The target is the dATP/dGTP diphosphohydrolase N-terminal domain-containing protein from Mollyvirus.

Target sequence, possibly one domain of the protein: MDRDSSWLMVNKPRDPNDKSSRSILTSPEVIMFVEQMQFELLDNKRKGEWRDFTDPEKILSELRWHEAKLQVAMRDESDPEKLKELIADCANCLLFLRNALDLNL

Starting nanobody (VHH) binder, numbered sequentially along the chain: EVQLVESGGGLVQPGRSLTLSCAASGFTIGDDFSGWYRQAPGKQRELVAAIVDGSTNYADSVKGRFTISRDNAKNSIYLQMNSLRPEDTALYYCAAGEDSPSGIDYWGQGTQVTVSS

Here is the predicted structure of the unmutated complex.
């Protein structure tokens, strides 16, 4: 877990071109969340590759759809596994948005 | 052919009511998600009302005024819009998916609602 340091220092982005660095994923909770995101991508039966989801407006509509599902599930006290799935679905929509905006390079 | 067809839009005065209908053909609306989005000129499309696993969810701006419902026998969803305001003026879209997997499979073409004096 990231500790309290100067807020400005903590938010500096990693250089994606720095091949000398290994992963900075040191928090088990972050690793587990990323693995859940990956499981949901593999389990997603959408027609085609997720990288082909390239219209930001449609991606935002999908995010709002998954957010509505999550709100209902939280209100209805759904089991923890359903909540983990829906949270990961929301996060994957943000991944699609980042990719659609060409921000992975 | 798979379609979602909206109807019931129109021009109404503030304070009046409208009911929008959305009929699906060529597929059965799933239990996972069905709902109404709207898009006003110059704004992003927003989720207005949804049925998710038999429960309802509403945007804050329409809570208490709008009611979503579903008739499984007619394979249709509805939006009852009461106490309409000029700010509700938008193109209203029906969105739905089949039961598996998650995601919006189909969109209607939209029906215009205009609230003006």
């Amino acid at each position: 877990m990231d500790r309290d340091s100067s807020w400005l220092m903590v938010n500096k982005p990693r250089d994606p071109n720095d091949k000398s660095s290994r992963s900075i994923l040191t928090s088990p909770e972050v690793i587990m969340f990323v693995e859940q995101m990956q499981f949901e991508l593999l389990d997603n039966k959408r027609k085609g590759e997720w990288r082909d989801f390239t219209d930001p407006e449609k991606i935002l509509s999908e995010l709002r759809w998954h957010e509505a599902k999550l709100q209902v599930a939280m209100r209805d006290e759904s089991d923890p596994e359903k909540l983990k799935e829906l949270i990961a679905d929301c996060a994957n929509c943000l991944l699609f948005l980042r990719n659609a905006l060409d921000l992975n390079l | 052919e798979v379609q979602l067809v909206e109807s019931g839009g129109g021009l109404v005065q503030p304070g009046r009511s409208l009911t929008l209908s959305c009929a699906a053909s060529g597929f059965t609306i799933g239990d996972d998600f069905s709902g109404w989005y709207r898009q006003a000129p110059g704004k992003q499309r927003e989720l207005v009302a949804a049925i998710v696993d038999g429960s309802t969810n509403y945007a804050d701006s329409v809570k208490g005024r709008f009611t979503i419902s579903r008739d499984n026998a007619k394979n249709s969803i509805y939006l009852q819009m009461n106490s309409l305001r000029p700010e509700d003026t938008a193109l209203y879209y029906c969105a739905a998916g089949e039961d598996s997997p998650s995601g919006i499979d189909y969109w209607g073409q939209g029906t215009q609602v205009t609230v003006s004096s």

However plausible, the structures and binding effects described here are computed, not measured.

The first design swaps the binder's glycine 54 to serine in CDR2 and glycine 103 to tyrosine in CDR3. Gly54 has no stable contact, and Gly103 only grazes target Glu62 and Trp65. Benchmarked against the starting nanobody, the variant ranks lower for predicted binding and is dropped. It cannot be placed reliably on the target. Lost glycine flexibility may matter, but neither swap can be singled out.

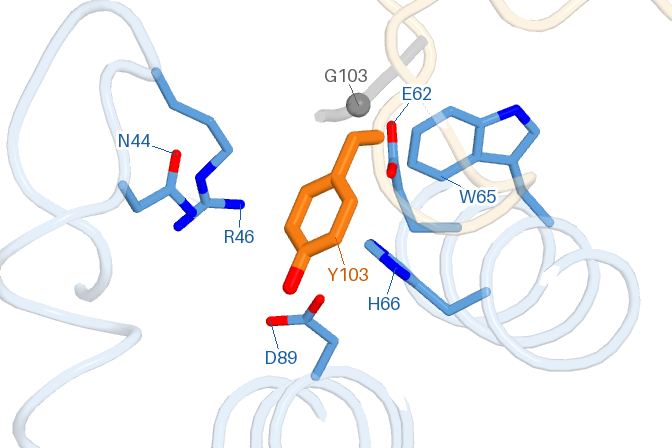
Glycine 103 (gray) to tyrosine (orange), overlaid on the earlier pose, with target Asn44, Glu62 and Trp65 in blue. In every panel, a dashed line is a polar contact in that particular model; some don't hold up in repeat predictions, and the text doesn't count them.

The next design swaps glycine 97 to aspartate, at a CDR3 position with no lasting target contact. Its predicted affinity sinks below that of the starting nanobody, which stays in place. No dependable binding mode emerges; a charged side chain at the base of the loop may disturb its shape.

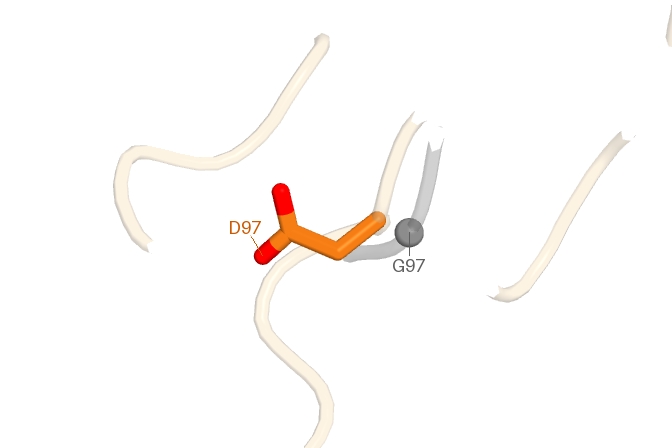
Glycine 97 to aspartate, overlaid on the earlier pose, with no target residue nearby.

Serine 100 to lysine alters another CDR3 residue without a stable partner. The predicted effect is to reduce binding, so serine stays. The modelled complex is uncertain, and contacts do not explain the loss.

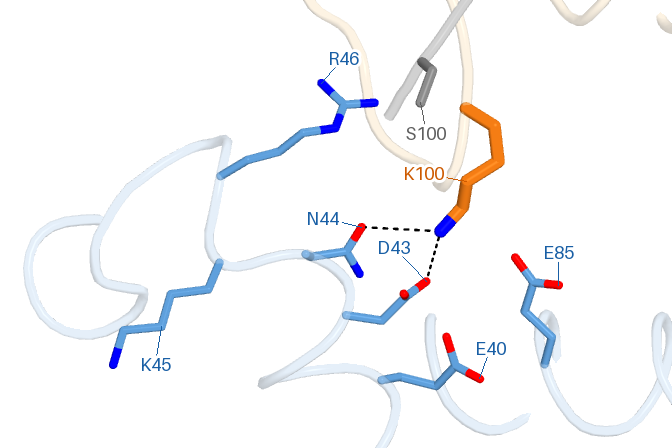
Serine 100 to lysine, with target Glu40, Asp43, Arg46 and Glu85.

Proline 101 to histidine is then paired with glycine 103 to tyrosine in CDR3. Pro101 brushes target Asn44 and Arg46, while Gly103 brushes Glu62 and Trp65. With these swaps, recognition of the target is expected to improve, and both are carried forward. His101 only grazes target Arg46, but Tyr103 hydrogen-bonds to target Asn44 and nestles against Asn44, Phe53, Glu62 and Phe96. Its ring plausibly fills a partly aromatic pocket that glycine leaves empty. The gain comes although binder Asp32 loses its packing with target Trp65 and salt bridge to Lys69, and binder Arg45 its salt bridge to target Glu57. Since Tyr103 fares worse alongside Ser54, the accompanying swap appears to matter.

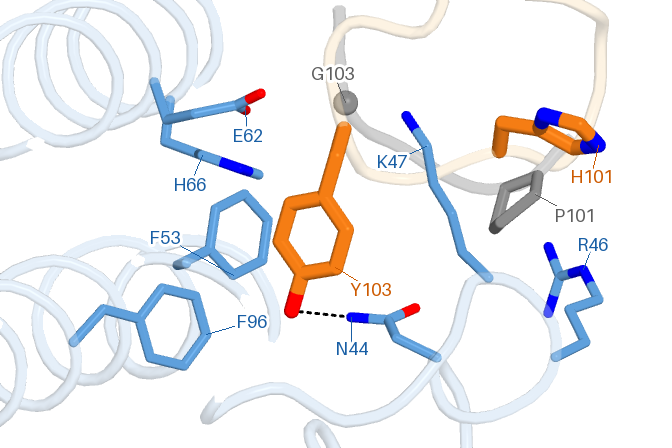
Proline 101 to histidine and glycine 103 to tyrosine, with target Asn44, Phe53, Glu62 and Phe96.

The following design swaps threonine 56 to tyrosine in CDR2 and tyrosine 103 to lysine. The Thr56 backbone hydrogen-bonds to target Arg75, and Tyr103 occupies its pocket. After these swaps, the binder shows a large loss in predicted affinity relative to the best design so far, and neither is kept. Its placement is unresolved. Lysine probably replaces an aromatic ring poorly, though Tyr56 may contribute.

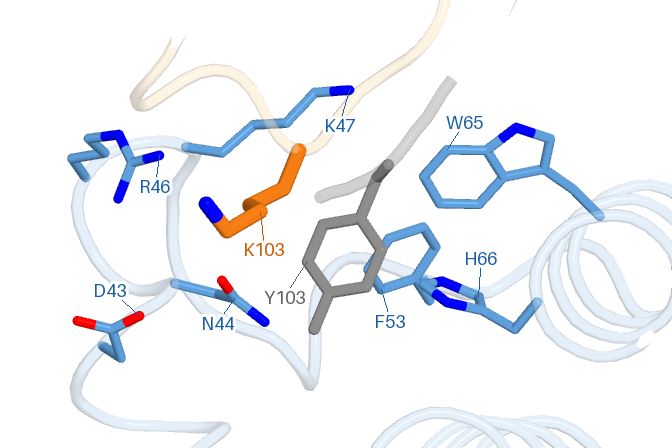
Tyrosine 103 to lysine, overlaid on the earlier pose, with target Asn44, Arg46, Lys47 and Phe53.

Aspartate 105 to arginine reverses the charge of a CDR3 residue that currently has no steady partner. Benchmarked against the best design so far, the variant ranks far lower for predicted binding and is discarded. No reliable pose is found. Asp105 pairs with target Lys47 in the starting complex, so arginine may meet repulsion there.

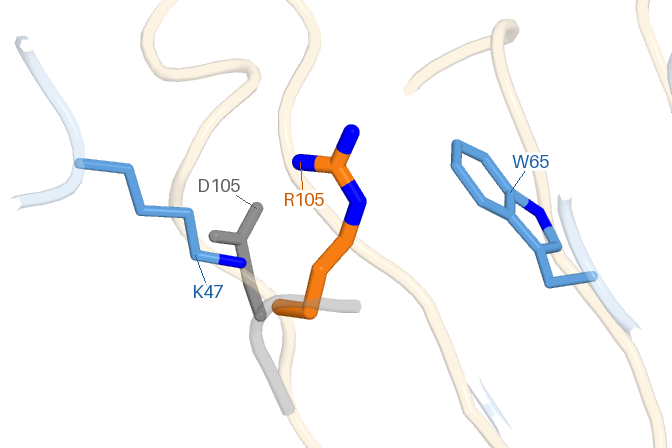
Aspartate 105 to arginine, overlaid on the earlier pose, with target Lys47 and Trp65.

Another CDR3 design combines isoleucine 104 to serine with aspartate 105 to tryptophan. Ile104 rests against target Glu62 and hydrogen-bonds to it through the backbone, while Asp105 has no stable contact. The variant's computed affinity falls far below the best design so far, and it is dropped. Its contacts cannot be assigned. Lost hydrophobic packing, lost negative charge or added bulk could each be responsible.

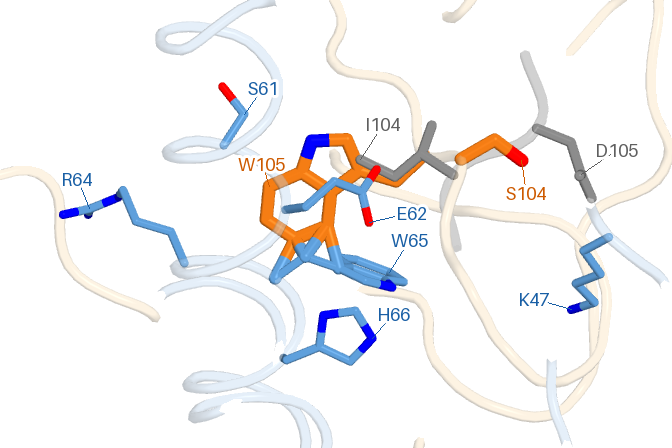
Isoleucine 104 to serine and aspartate 105 to tryptophan, with target Lys47, Glu62 and Trp65.

Serine 102 to arginine comes with aspartate 105 to glutamate. In CDR3, Ser102 hydrogen-bonds to target Asn44 and, through its backbone, to His66; Asp105 remains unpaired. What the swaps do is sharply reduce predicted binding, so neither is retained. The binding mode is unclear. Because glutamate preserves the charge, crowding by arginine seems the likelier cause, although it is not tested alone.

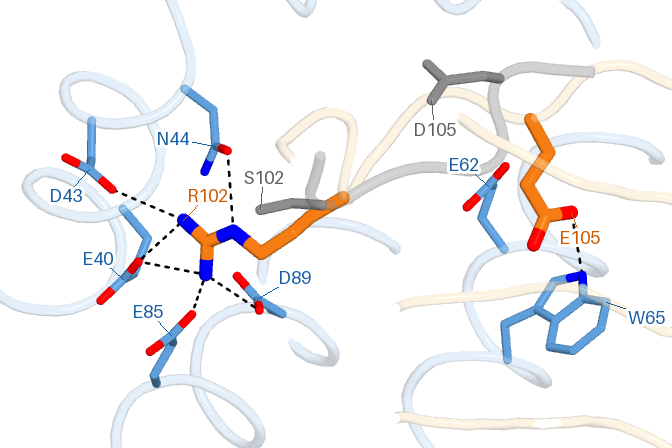
Serine 102 to arginine and aspartate 105 to glutamate, with target Asn44, Glu62 and Trp65.

The next design swaps asparagine 57 to tyrosine in CDR2 and isoleucine 104 to valine. Asn57 hydrogen-bonds to target Gln71 and touches Val72, while Ile104 holds target Glu62. With both made, recognition is predicted to continue about unaltered, and the best design so far stands. Tyr57 lies against target Ala68 instead. Val104 keeps the backbone bond and packs against target Glu62 and Trp65, suggesting that a smaller branched hydrophobic residue can serve here.

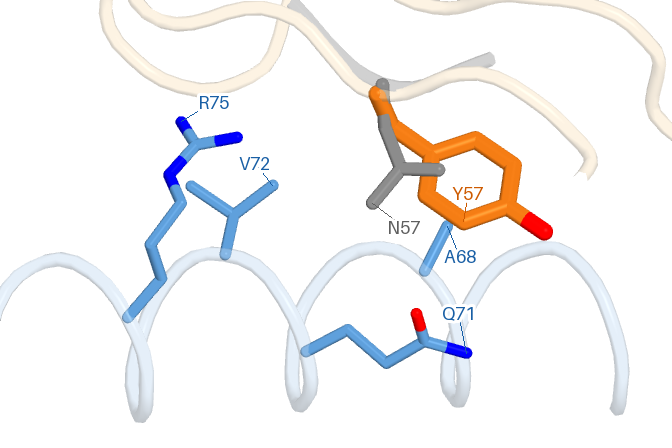
Asparagine 57 to tyrosine, with target Ala68, Gln71, Val72 and Arg75.

Phenylalanine 33 to tyrosine in CDR1 is combined with aspartate 53 to alanine in CDR2. Phe33 leans on target Trp65, and Asp53 forms a salt bridge with target Lys82. After these swaps, the binder shows a loss in predicted affinity, and both are dropped. Tyr33 contacts target Trp65 and Lys69, and binder Tyr37 also reaches Trp65, but Ala53 has no partner. The lost salt bridge may outweigh the added packing, or the new hydroxyl may fit poorly.

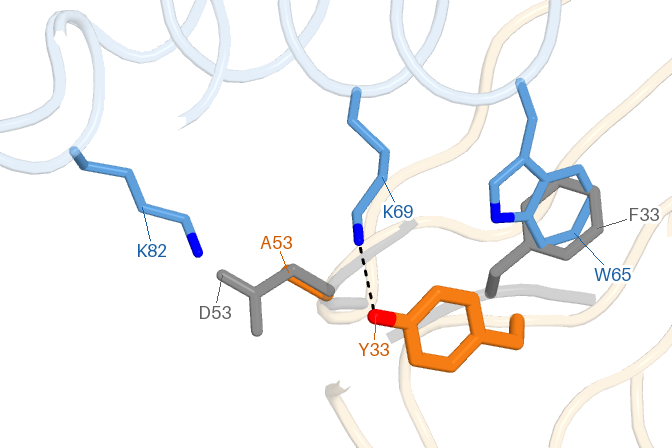
Phenylalanine 33 to tyrosine and aspartate 53 to alanine, with target Trp65, Lys69 and Lys82.

Aspartate 32 to glycine in CDR1 now accompanies asparagine 57 to tyrosine. Asp32 only skims target Trp65 and Lys69, while Asn57 contacts target Gln71 and Val72. Benchmarked against the best design so far, the variant ranks higher for predicted binding and replaces it. Gly32 makes no stable contact, and Tyr57 again trades a hydrogen bond for packing against target Ala68. Glycine may relax the loop or remove an unpaired charge, but neither swap is isolated.

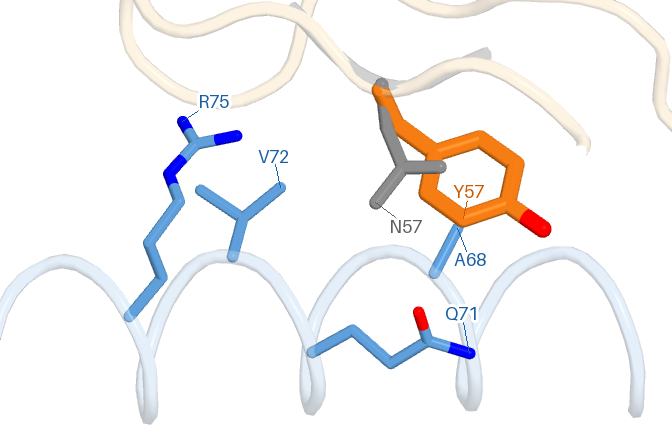
Asparagine 57 to tyrosine, beside target Ala68, Gln71 and Val72.

The following design swaps histidine 101 to tyrosine and tyrosine 103 to threonine in CDR3. His101 now hydrogen-bonds to target Glu85, and Tyr103 sits among target Asn44, Phe53, Glu62 and Phe96. The variant's modelled affinity sinks below the best design so far, and it is set aside. Tyr101 hydrogen-bonds to target Arg46 and Thr103 to target Lys47, both with packing, while binder Tyr57 gains contact with target Gln71. These additions apparently fail to repay the vacated pocket and the lost Glu85 bond.

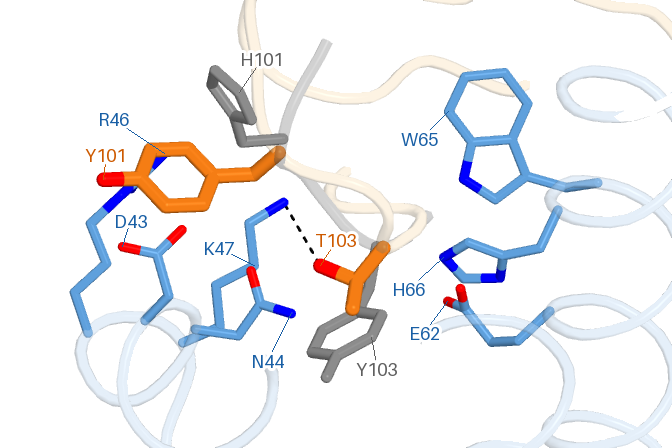
Histidine 101 to tyrosine and tyrosine 103 to threonine, with target Asn44, Arg46 and Lys47.

Glycine 35 to phenylalanine in CDR1 is paired with isoleucine 104 to tryptophan. Gly35 lightly touches target Trp65; Ile104 packs against target Ser61, Glu62 and Trp65 and retains its backbone bond. The expected effect is to reduce binding greatly, and neither swap is kept. No trustworthy pose results, perhaps because two large rings overcrowd the space around target Trp65.

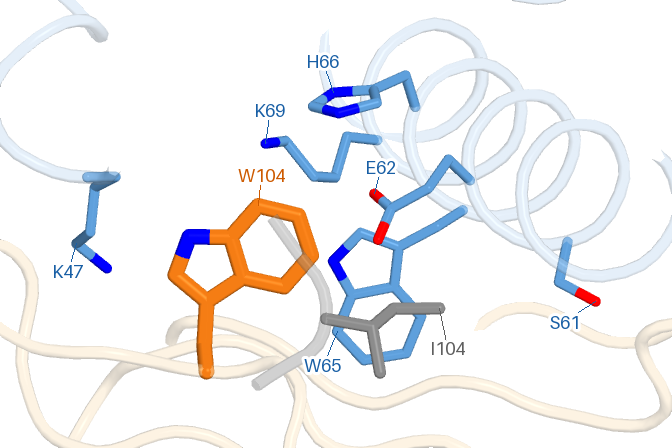
Isoleucine 104 to tryptophan, overlaid on the earlier pose, with target Ser61, Glu62 and Trp65.

Tyrosine 103 to glycine restores the starting residue at the position facing target Asn44, Phe53, Glu62 and Phe96. With this swap, recognition is predicted to deteriorate, so tyrosine stays. Gly103 merely grazes target Glu62, Trp65 and His66. This single swap isolates the tyrosine's contribution, which probably comes from filling the pocket.

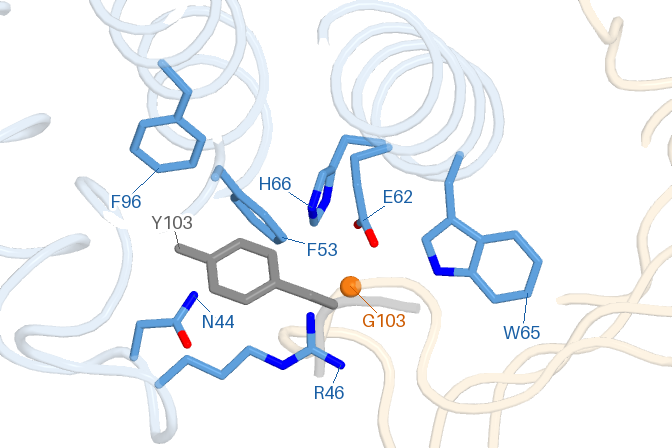
Tyrosine 103 to glycine, with target Asn44, Phe53, Glu62 and Phe96.

Another design swaps valine 52 to lysine in CDR2 and tyrosine 103 to proline. Val52 lies against target Lys69 and Val72, and Tyr103 fills the pocket. Afterwards, the binder shows a large loss in computed affinity, and both swaps are discarded. The complex is poorly defined. Lysine could be repelled by target Lys69, while proline removes the aromatic ring and may distort CDR3.

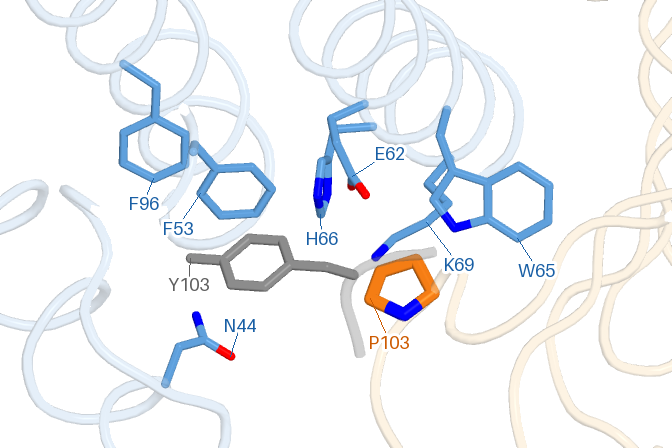
Tyrosine 103 to proline, overlaid on the earlier pose, with target Phe53, Glu62 and Phe96.

Tyrosine 103 to aspartate changes the same pocket-facing residue on its own. Benchmarked against the best design so far, the variant ranks lower for predicted binding and is dropped. Asp103 forms a salt bridge with target Lys47 but sits near the like charge of target Glu62. Repulsion and lost ring packing probably outweigh the new bridge.

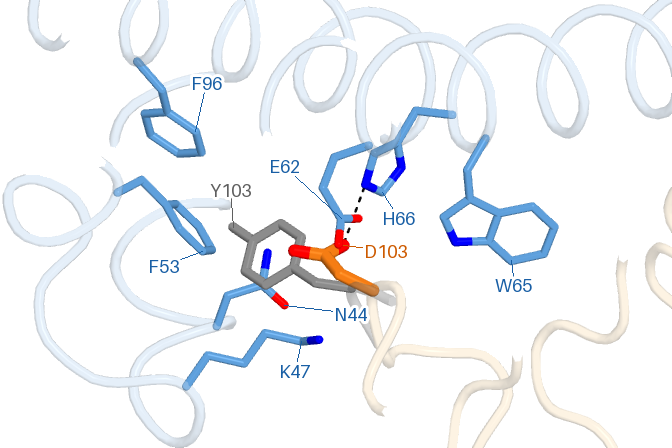
Tyrosine 103 to aspartate, with target Lys47, Phe53, Glu62 and Phe96.

Phenylalanine 33 to methionine changes a CDR1 residue now resting against target Trp65 and Lys69. What this swap does is boost predicted binding greatly, and it is kept. Met33 touches the same two residues, and binder Ala95 gains packing against Trp65. The contacts change too little to explain so large a gain, but flexible methionine may fit around the tryptophan better than a rigid ring does.

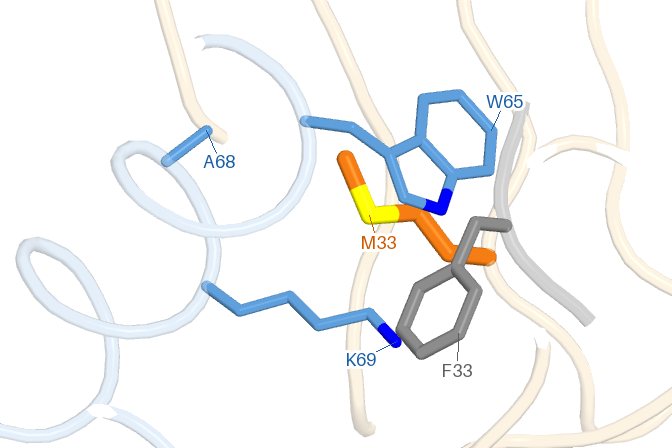
Phenylalanine 33 to methionine, with target Trp65, Ala68 and Lys69.

The best design overall carries Gly32, Met33, Tyr57, His101 and Tyr103. It ranks far above the starting nanobody for predicted binding, and its interface is modelled with confidence.

Final sequence: EVQLVESGGGLVQPGRSLTLSCAASGFTIGDGMSGWYRQAPGKQRELVAAIVDGSTYYADSVKGRFTISRDNAKNSIYLQMNSLRPEDTALYYCAAGEDSHSYIDYWGQGTQVTVSS

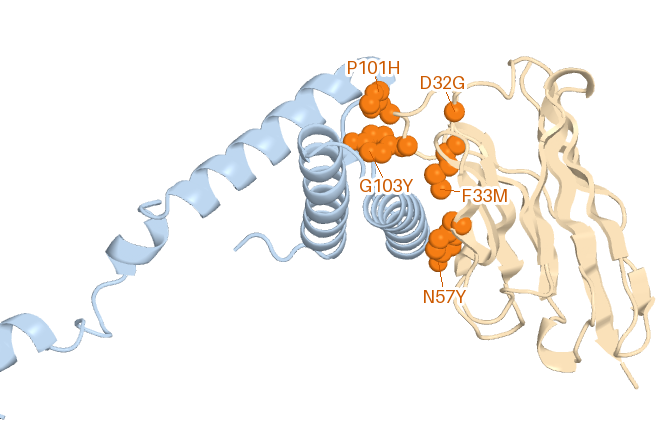
The final complex, with the target pale blue, the binder pale orange and the changed side chains as orange spheres.

The predictions favor a binder that surrounds target Trp65 with closely fitting side chains: flexible Met33, branched Ile104, Ala95 and framework Tyr37. They also favor tyrosine at binder position 103, against target Phe53 and Phe96. Nearby, small polar Ser102 and acidic Asp99 and Asp105 engage target Lys47. In CDR2, Val52 and Tyr57 cover target Ala68, Lys69 and Val72, while hydrogen bonds join binder Gln39, Ser55 and the Thr56 backbone to target Glu57, Asp76 and Arg75, respectively. Single swaps in the binder argue against glycine or aspartate at 103, aspartate at 97, lysine at 100 and especially arginine at 105. Paired swaps suggest, less certainly, avoiding large rings at 35 and 104, positive charge at 52 and 102, and loss of the hydrophobic side chain at 104.